The target is a metalloregulator, an ArsR/SmtB family transcription factor from Gammaproteobacteria.

Target sequence: MADDIPLFSQAQQAANLLKTLSHPQRLLILCMLIDRPGTEAGELSQKSGLSPSATSQHLARMKSEGLIESTREARYVRYQIKDHAVHAIIATLKQLYCPGE
Starting binder sequence: SNLSKQQQEYLDYNQEKAEEAEKLEKEIVKAAGDAEKMEKKLEEIKKIIDKSIKLLKETDFDEEMKDLFRNGFELELKENKEKVKKLAKQ

Modelled complex:
Amino acid sequence: MADDIPLFSQAQQAANLLKTLSHPQRLLILCMLIDRPGTEAGELSQKSGLSPSATSQHLARMKSEGLIESTREARYVRYQIKDHAVHAIIATLKQLYCPGE
Amino acid sequence: SNLSKQQQEYLDYNQEKAEEAEKLEKEIVKAAGDAEKMEKKLEEIKKIIDKSIKLLKETDFDEEMKDLFRNGFELELKENKEKVKKLAKQ
Repeated sequence: MADDIPLFSQAQQAANLLKTLSHPQRLLILCMLIDRPGTEAGELSQKSGLSPSATSQHLARMKSEGLIESTREARYVRYQIKDHAVHAIIATLKQLYCPGE
Repeated sequence: SNLSKQQQEYLDYNQEKAEEAEKLEKEIVKAAGDAEKMEKKLEEIKKIIDKSIKLLKETDFDEEMKDLFRNGFELELKENKEKVKKLAKQ
């Protein structure tokens, strides 16, 4: 079976993750979720300067891909990073490209 | 990935249309003082949003995801209407 190339399958998974992360607006949202886990879509839109529809679409894509998750509290839906690899990658990128911000 | 081909196509369509809507929003700001031009651009944004909401109904996204899309579209239209109102005053 595929026992002889387990590293290739892991490399494909990592490549797919990086492909999903390779959008500046998604990186911006993820940086904000590192700073404030549990942020609502409306607040993400307001503070990022992204339109509400663009914000919602990026959240939908990332949630569908398993990178983030949501928690419903009454009438509010709050988002946080789910994937530990995403958290580590974005924190590193944030430190390298935006060290004081 | 857990996205169906239909879902990926809808997301890609919306990403392209979000870029188009953002350009129209910038044109509204540049058209400050020209109420007719601002209203025409707002109408174009509304047409984009209305079509995206109509297409959303045909997708197989679950209701939580459909609510996320609808809420974003509705808020974006509200914000653009308010922007035109503010720019028309001054």

All structures and binding effects described here were computed; none was measured in an experiment.

Mutant 1: G72N

Our calculations indicated that G72N strongly disfavored complex formation with the target. The template was the starting design, in which the binder's Gly72, on helix 3, lay lightly against the target's Pro52, Ser53 and Ser56. With asparagine there, the model no longer settled on a trustworthy placement, so no new contacts could be read. The added polar bulk may have been hard to fit where glycine had offered no side chain. The starting design remained the template.

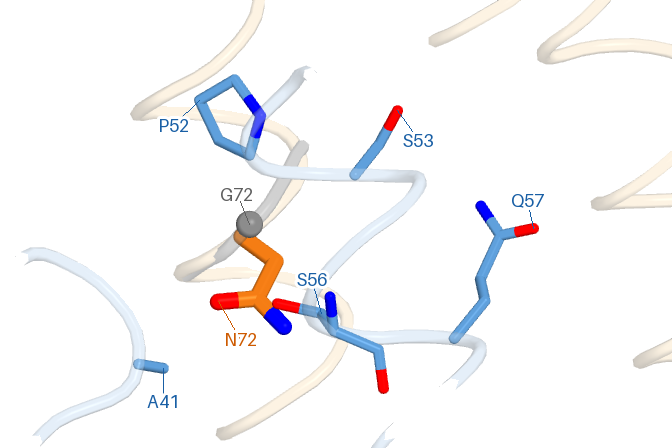
Close-up of G72N laid onto the earlier pose, with the old side chain in gray, the new one in orange and target residues Ala41, Pro52, Ser53, Ser56 and Gln57 in blue. Here and below, any dashes link polar atoms that lie close in one sampled model; the text counts only contacts that most of the models share.

Mutant 2: L3I

As long as L3I was included, the binder was predicted to underperform the template. The binder's Leu3, in the loop before helix 1, rested on the target's Ser64, and isoleucine did the same. Nearby, however, the binder's Ser1 lost its hydrogen bond to the target's Glu65. The change of shape between two similarly greasy side chains may have disturbed this end of the interface. The template stayed as it was.

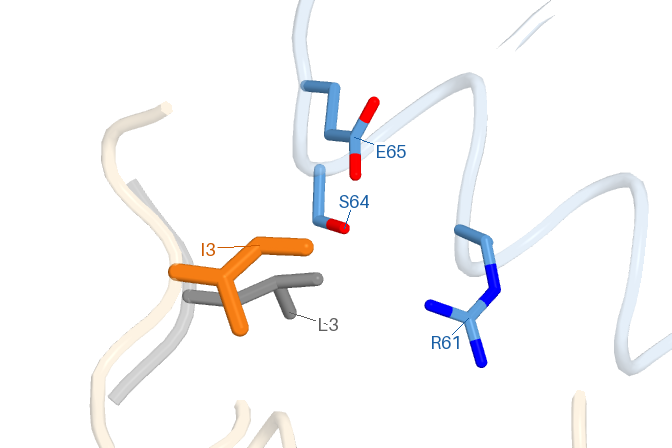
Close-up of L3I with target residues Arg61, Ser64 and Glu65.

Mutant 3: E64R

The predicted verdict on E64R was greatly reduced binding. In the template, the binder's Glu64, on helix 3, formed a salt bridge with the target's Lys63 and a hydrogen bond to its Ser70. The mutant gave no reliable pose from which to read replacements. A likely reason is charge: arginine gives up the attraction to Lys63 and puts a second positive group near it. The starting design was kept.

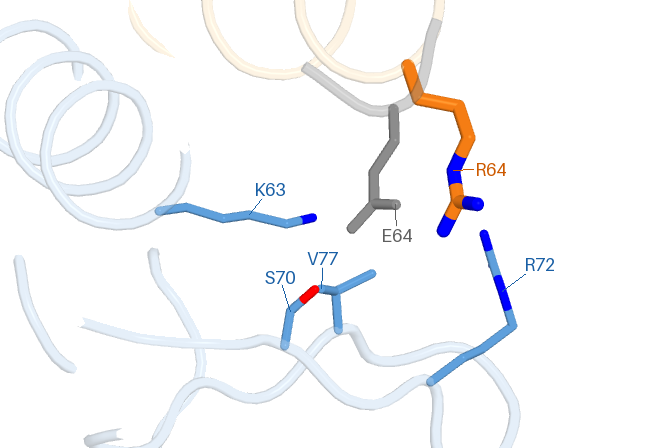
Close-up of E64R with target residues Lys63, Ser70, Arg72 and Val77.

Mutant 4: G72T

Our calculations indicated that G72T was about neutral toward complex formation with the target. Unlike the asparagine mutant at this position, threonine gave a readable interface: it lay against the target's Pro52 and Ser56 and formed a hydrogen bond to Ser56. Elsewhere, the binder's Asp67 gained a salt bridge with the target's Arg72, while Leu68 lost its backbone hydrogen bond to Ser56 and its contact with Ala60. These gains and losses may have roughly cancelled. Since asparagine and threonine are both polar and larger than glycine, neither trait alone explains their different results. The template did not change.

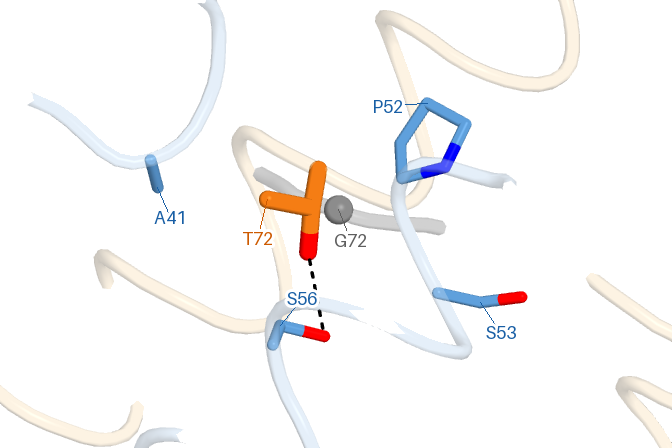
Close-up of G72T with target residues Ala41, Pro52, Ser53 and Ser56.

Mutant 5: E22K

As long as E22K was included, the binder was predicted to track the template closely. The binder's Glu22, on helix 1, only grazed the target's Gln25, and the lysine that replaced it held no lasting contact. Reversing the charge probably mattered little because the side chain did so little at the interface in either form. The starting design was still the one to build on.

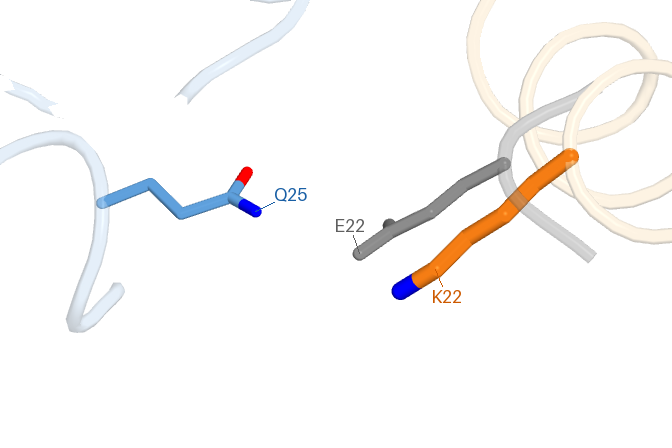
Close-up of E22K with target residue Gln25.

Mutant 6: E76D

The predicted verdict on E76D was improved binding. The binder's Glu76, on helix 3, had hydrogen bonds to the target's Ser51 and Ser53, including Ser53's backbone, and lay against Ser51 and Pro52. Aspartate gave up Ser51 and Pro52 but kept both kinds of hydrogen bond to Ser53 and rested against that residue. The shorter acid, with the same charge, may simply suit Ser53 better, although the contact list alone would not have foretold a gain. This mutant became the new template.

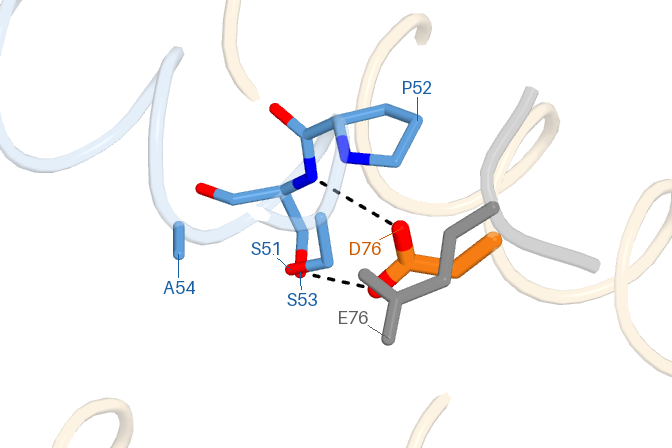
Close-up of E76D with target residues Ser51, Pro52, Ser53 and Ala54.

Mutant 7: N2K

Our calculations indicated that N2K was about neutral toward complex formation with the target. In the template, now carrying Asp76, the side chain of the binder's loop residue Asn2 formed a hydrogen bond to the backbone of the target's Ser64, and Asn2's own backbone formed another to Glu65. With lysine, both gave way to light touches on the same two residues. These hydrogen bonds apparently contributed little to the predicted binding. The E76D mutant remained the template.

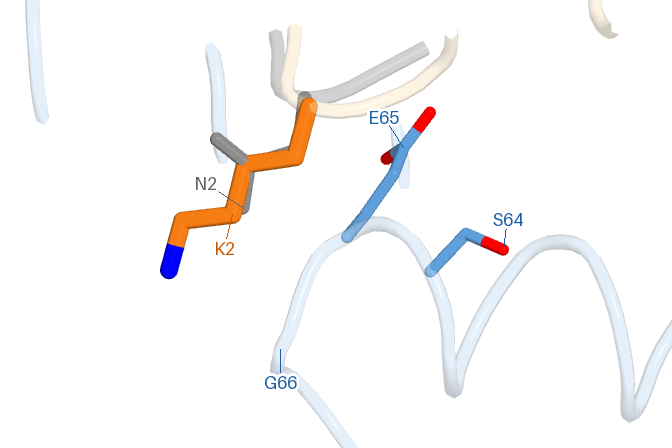
Close-up of N2K with target residues Ser64, Glu65 and Gly66.

Mutant 8: M65F

As long as M65F was included, the binder was predicted to underperform the template. The binder's Met65, on helix 3, lay against the target's Ala60 and Lys63, and phenylalanine met the same pair. The binder's Leu3 lost its contact with the target's Glu65. The rigid aromatic ring may fit this spot less well than methionine's flexible chain, though the direct contacts do not show it. The template was retained.

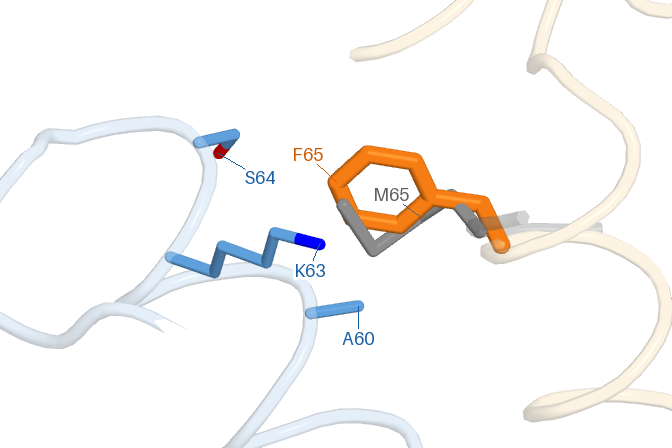
Close-up of M65F with target residues Ala60, Lys63 and Ser64.

Mutant 9: F69Y

The predicted verdict on F69Y was greatly reduced binding. The binder's Phe69, on helix 3, packed against the target's Gln57 and Ala60, and tyrosine kept both contacts. The contacts therefore do not account for the size of the loss. The only chemical difference is an added hydroxyl, so its polarity may be costly in this largely greasy patch. The E76D mutant continued as the template.

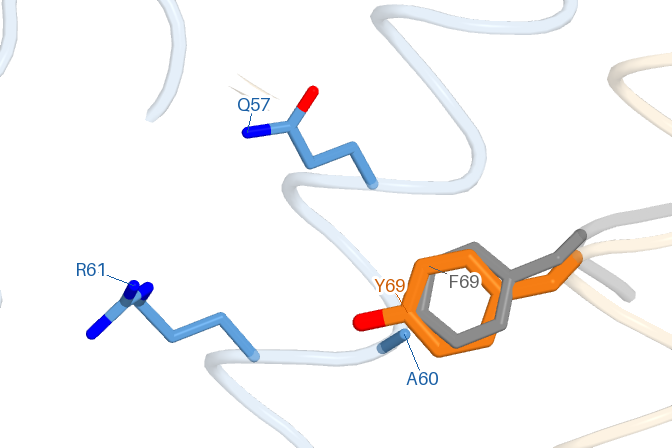
Close-up of F69Y with target residues Gln57, Ala60 and Arg61.

Mutant 10: S1Y

Our calculations indicated that S1Y disfavored complex formation with the target. The binder's Ser1, at the start of the first loop, had a hydrogen bond to the target's Glu65. Tyrosine instead lay against Glu65, Gly66 and Leu67 and formed a hydrogen bond to Asp83. On paper that is a richer set of contacts, so the list does not explain the loss; the cost of placing a bulky ring at the chain's end is one possibility. The template stood.

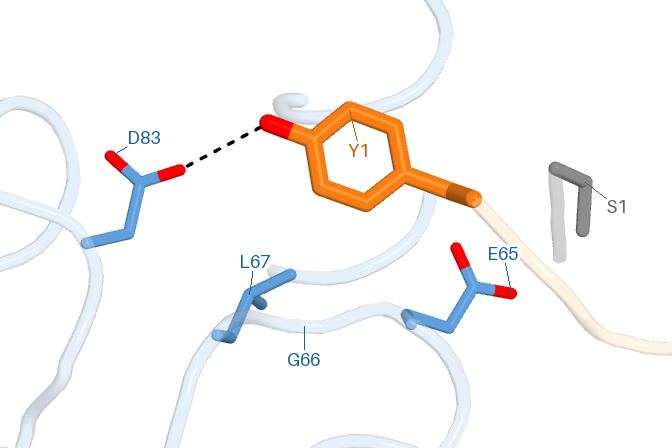
Close-up of S1Y with target residues Glu65, Gly66, Leu67 and Asp83.

Mutant 11: L75Y

As long as L75Y was included, the binder was predicted to fall far short of the template. The binder's Leu75, on helix 3, rested on the target's Pro52, and so did the tyrosine. With the same contact before and after, the interface gives no clear reason for so large a drop. The larger aromatic side chain may have been hard to accommodate. The template was left unchanged.

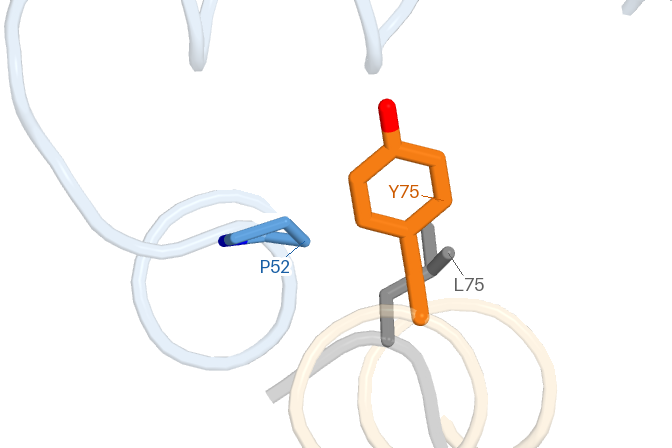
Close-up of L75Y with target residue Pro52.

Mutant 12: F73N

The predicted verdict on F73N was greatly reduced binding. The binder's Phe73, on helix 3, packed on the target's Ser53, whereas asparagine only brushed it. The binder's Asp76 picked up a contact with Pro52, but Leu3 lost one with Glu65. Replacing a large aromatic ring with a small polar group probably removed much of the greasy surface at this point. The E76D mutant kept its place as the template.

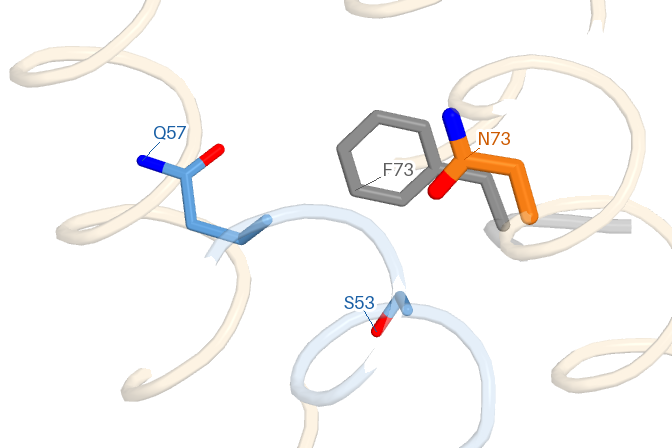
Close-up of F73N with target residues Ser53 and Gln57.

Mutant 13: L68Y

Our calculations indicated that L68Y strongly disfavored complex formation with the target. The binder's Leu68, on helix 3, lay against the target's Ser56, Leu59 and Ala60, with a backbone hydrogen bond to Ser56. Tyrosine turned to Ala60, Lys63 and Tyr79, adding a hydrogen bond to Tyr79, and the whole binder shifted. In the move, the binder's Glu64 lost its links to Lys63 and Ser70, while Ala18 came to touch Ser53 and Gln57. The larger, more polar side chain probably could not take leucine's place without displacing its neighbors. The template was not replaced.

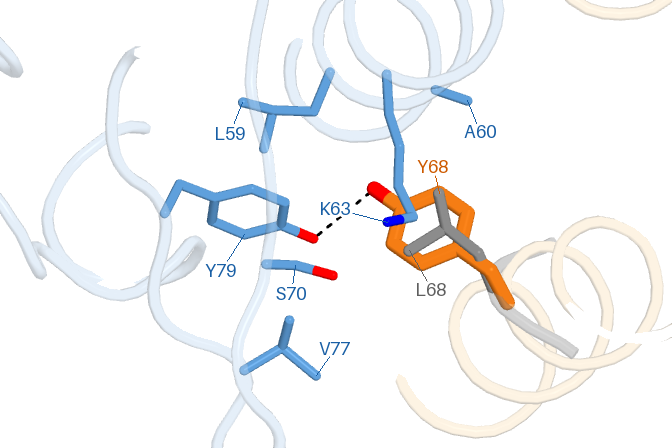
Close-up of L68Y, with the old binder laid onto the new pose, and target residues Leu59, Ala60, Lys63, Ser70, Val77 and Tyr79.

Mutant 14: Q8Y

As long as Q8Y was included, the binder was predicted to underperform the template. The binder's Gln8, on helix 1, formed a hydrogen bond to the target's Arg61; tyrosine formed one to Glu65 instead. One hydrogen bond replaced another, so the count does not explain the loss, though the bulkier ring may have fitted less easily. The template carried over unchanged.

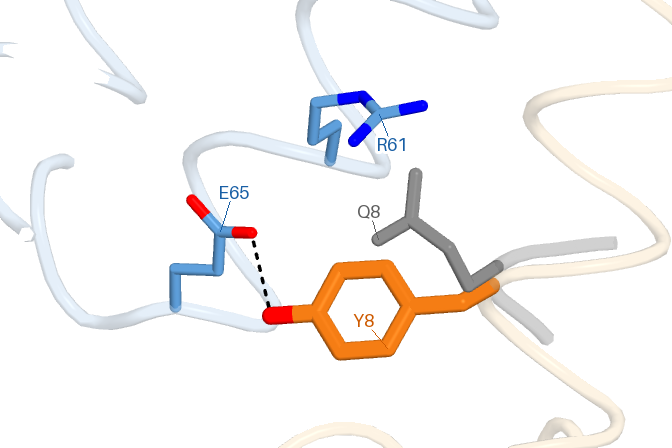
Close-up of Q8Y with target residues Arg61 and Glu65.

Mutant 15: A18I

The predicted verdict on A18I was improved binding. The binder's Ala18, on helix 1, had no lasting contact with the target, while isoleucine reached Ser53, Ala54 and Gln57. The binder's Leu11 also gained a backbone hydrogen bond to Gln57, although Asn14 and Phe69 lost their contacts with that residue. The larger greasy side chain probably filled space that alanine had left open. This mutant, carrying both E76D and A18I, became the new template.

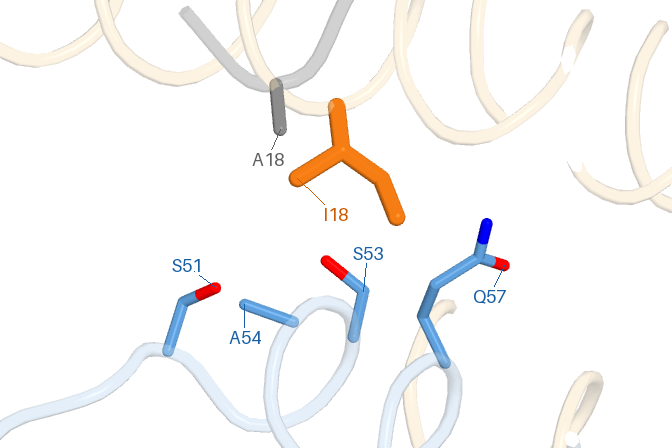
Close-up of A18I with target residues Ser51, Ser53, Ala54 and Gln57.

Mutant 16: Q6K

Our calculations indicated that Q6K was about neutral toward complex formation with the target. The binder's Gln6, on helix 1, had no steady contact with the target, and neither did the lysine. A side chain that stays clear of the target would be expected to have little effect, even with a new charge. The A18I mutant remained the template.

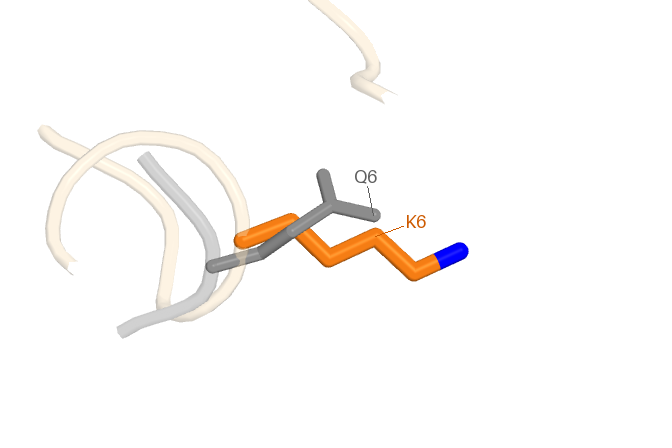
Close-up of Q6K, with no target residue close enough to be drawn.

Mutant 17: L75K

As long as L75K was included, the binder was predicted to perform much like the template. Lysine replaced the binder's Leu75 on helix 3 and still lay against the target's Pro52, while the binder's Glu64 gained a salt bridge with Arg72. Lysine's long, flexible chain may preserve enough greasy contact with the proline, which the rigid ring of tyrosine at this position did not turn into good binding. The template stayed in place.

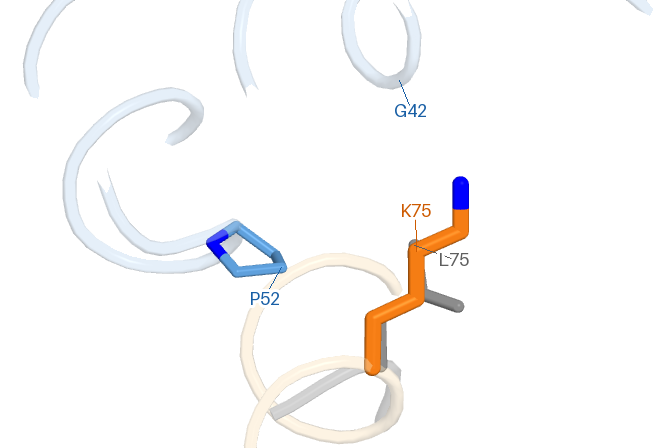
Close-up of L75K with target residues Gly42 and Pro52.

Mutant 18: Q8E

The predicted verdict on Q8E was essentially unchanged binding. In this template, the binder's Gln8, on helix 1, only skimmed the target's Arg61. Glutamate formed a salt bridge with Arg61 but also sat near the target's Glu65, which has the same charge. Attraction to one and repulsion from the other may have offset each other. The template was unaltered.

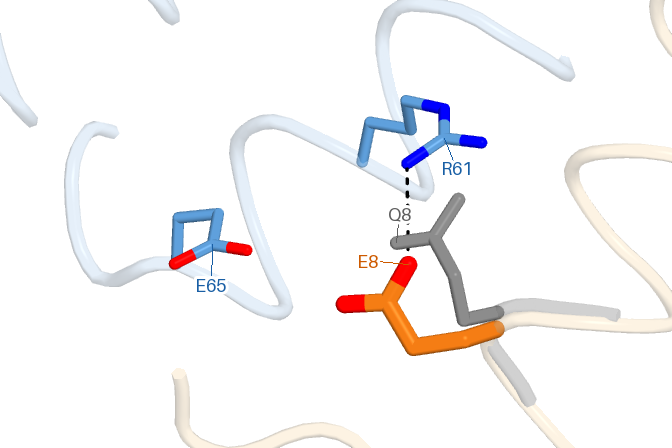
Close-up of Q8E with target residues Arg61 and Glu65.

Mutant 19: Q15E

Our calculations indicated that Q15E was about neutral toward complex formation with the target. The binder's Gln15, on helix 1, lightly touched the target's Gln57, and glutamate formed a salt bridge with Arg61 instead. The binder's Asp12 was already a negative partner for Arg61 in the starting design, so another may have added little. The A18I mutant was still the template.

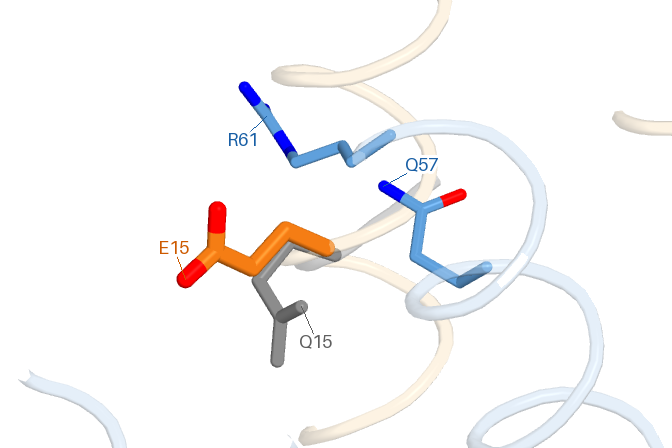
Close-up of Q15E with target residues Gln57 and Arg61.

Overall result

The best design was the mutant carrying E76D and A18I, predicted to bind far better than the starting design. Each mutation had brought a predicted gain when it was added.

Final binder sequence: SNLSKQQQEYLDYNQEKIEEAEKLEKEIVKAAGDAEKMEKKLEEIKKIIDKSIKLLKETDFDEEMKDLFRNGFELDLKENKEKVKKLAKQ

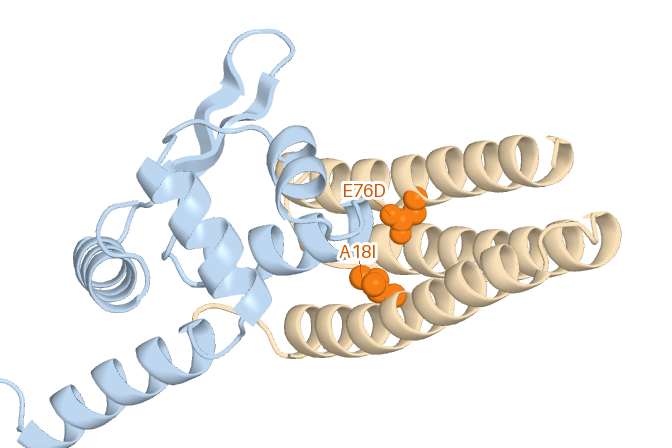
The whole final complex, with the target in pale blue, the binder in pale orange and the side chains that differ from the start as orange spheres.

What this target wants from a binder

The predictions favor a greasy face on helix 3, set against the target's stretch from Pro52 to Lys63. Leucine at 68 and phenylalanine at 69 and 73 were the best choices tried, and methionine at 65 did better than phenylalanine. Isoleucine at 18 on helix 1 extends this face to Ser53, Ala54 and Gln57. Position 75 accepts leucine or lysine against Pro52, but not tyrosine.

Acids belong at two places on helix 3: glutamate at 64, facing Lys63 and Ser70, and aspartate at 76, facing Ser53. Arginine at 64 is best avoided. Extra acids near Arg61, at 8 or 15, formed salt bridges without a predicted gain, so a new charge pair is no guarantee of improvement.

Glycine at 72 is a safe choice; threonine was tolerated there, asparagine was not. In the first loop, leucine at 3 was favored over isoleucine and serine at 1 over tyrosine. Tyrosine lowered predicted binding at all five positions where it was tried, 1, 8, 68, 69 and 75, even when it kept or gained contacts. Positions 2, 6 and 22 each accepted lysine with little predicted change, which leaves them open to adjustment for other reasons.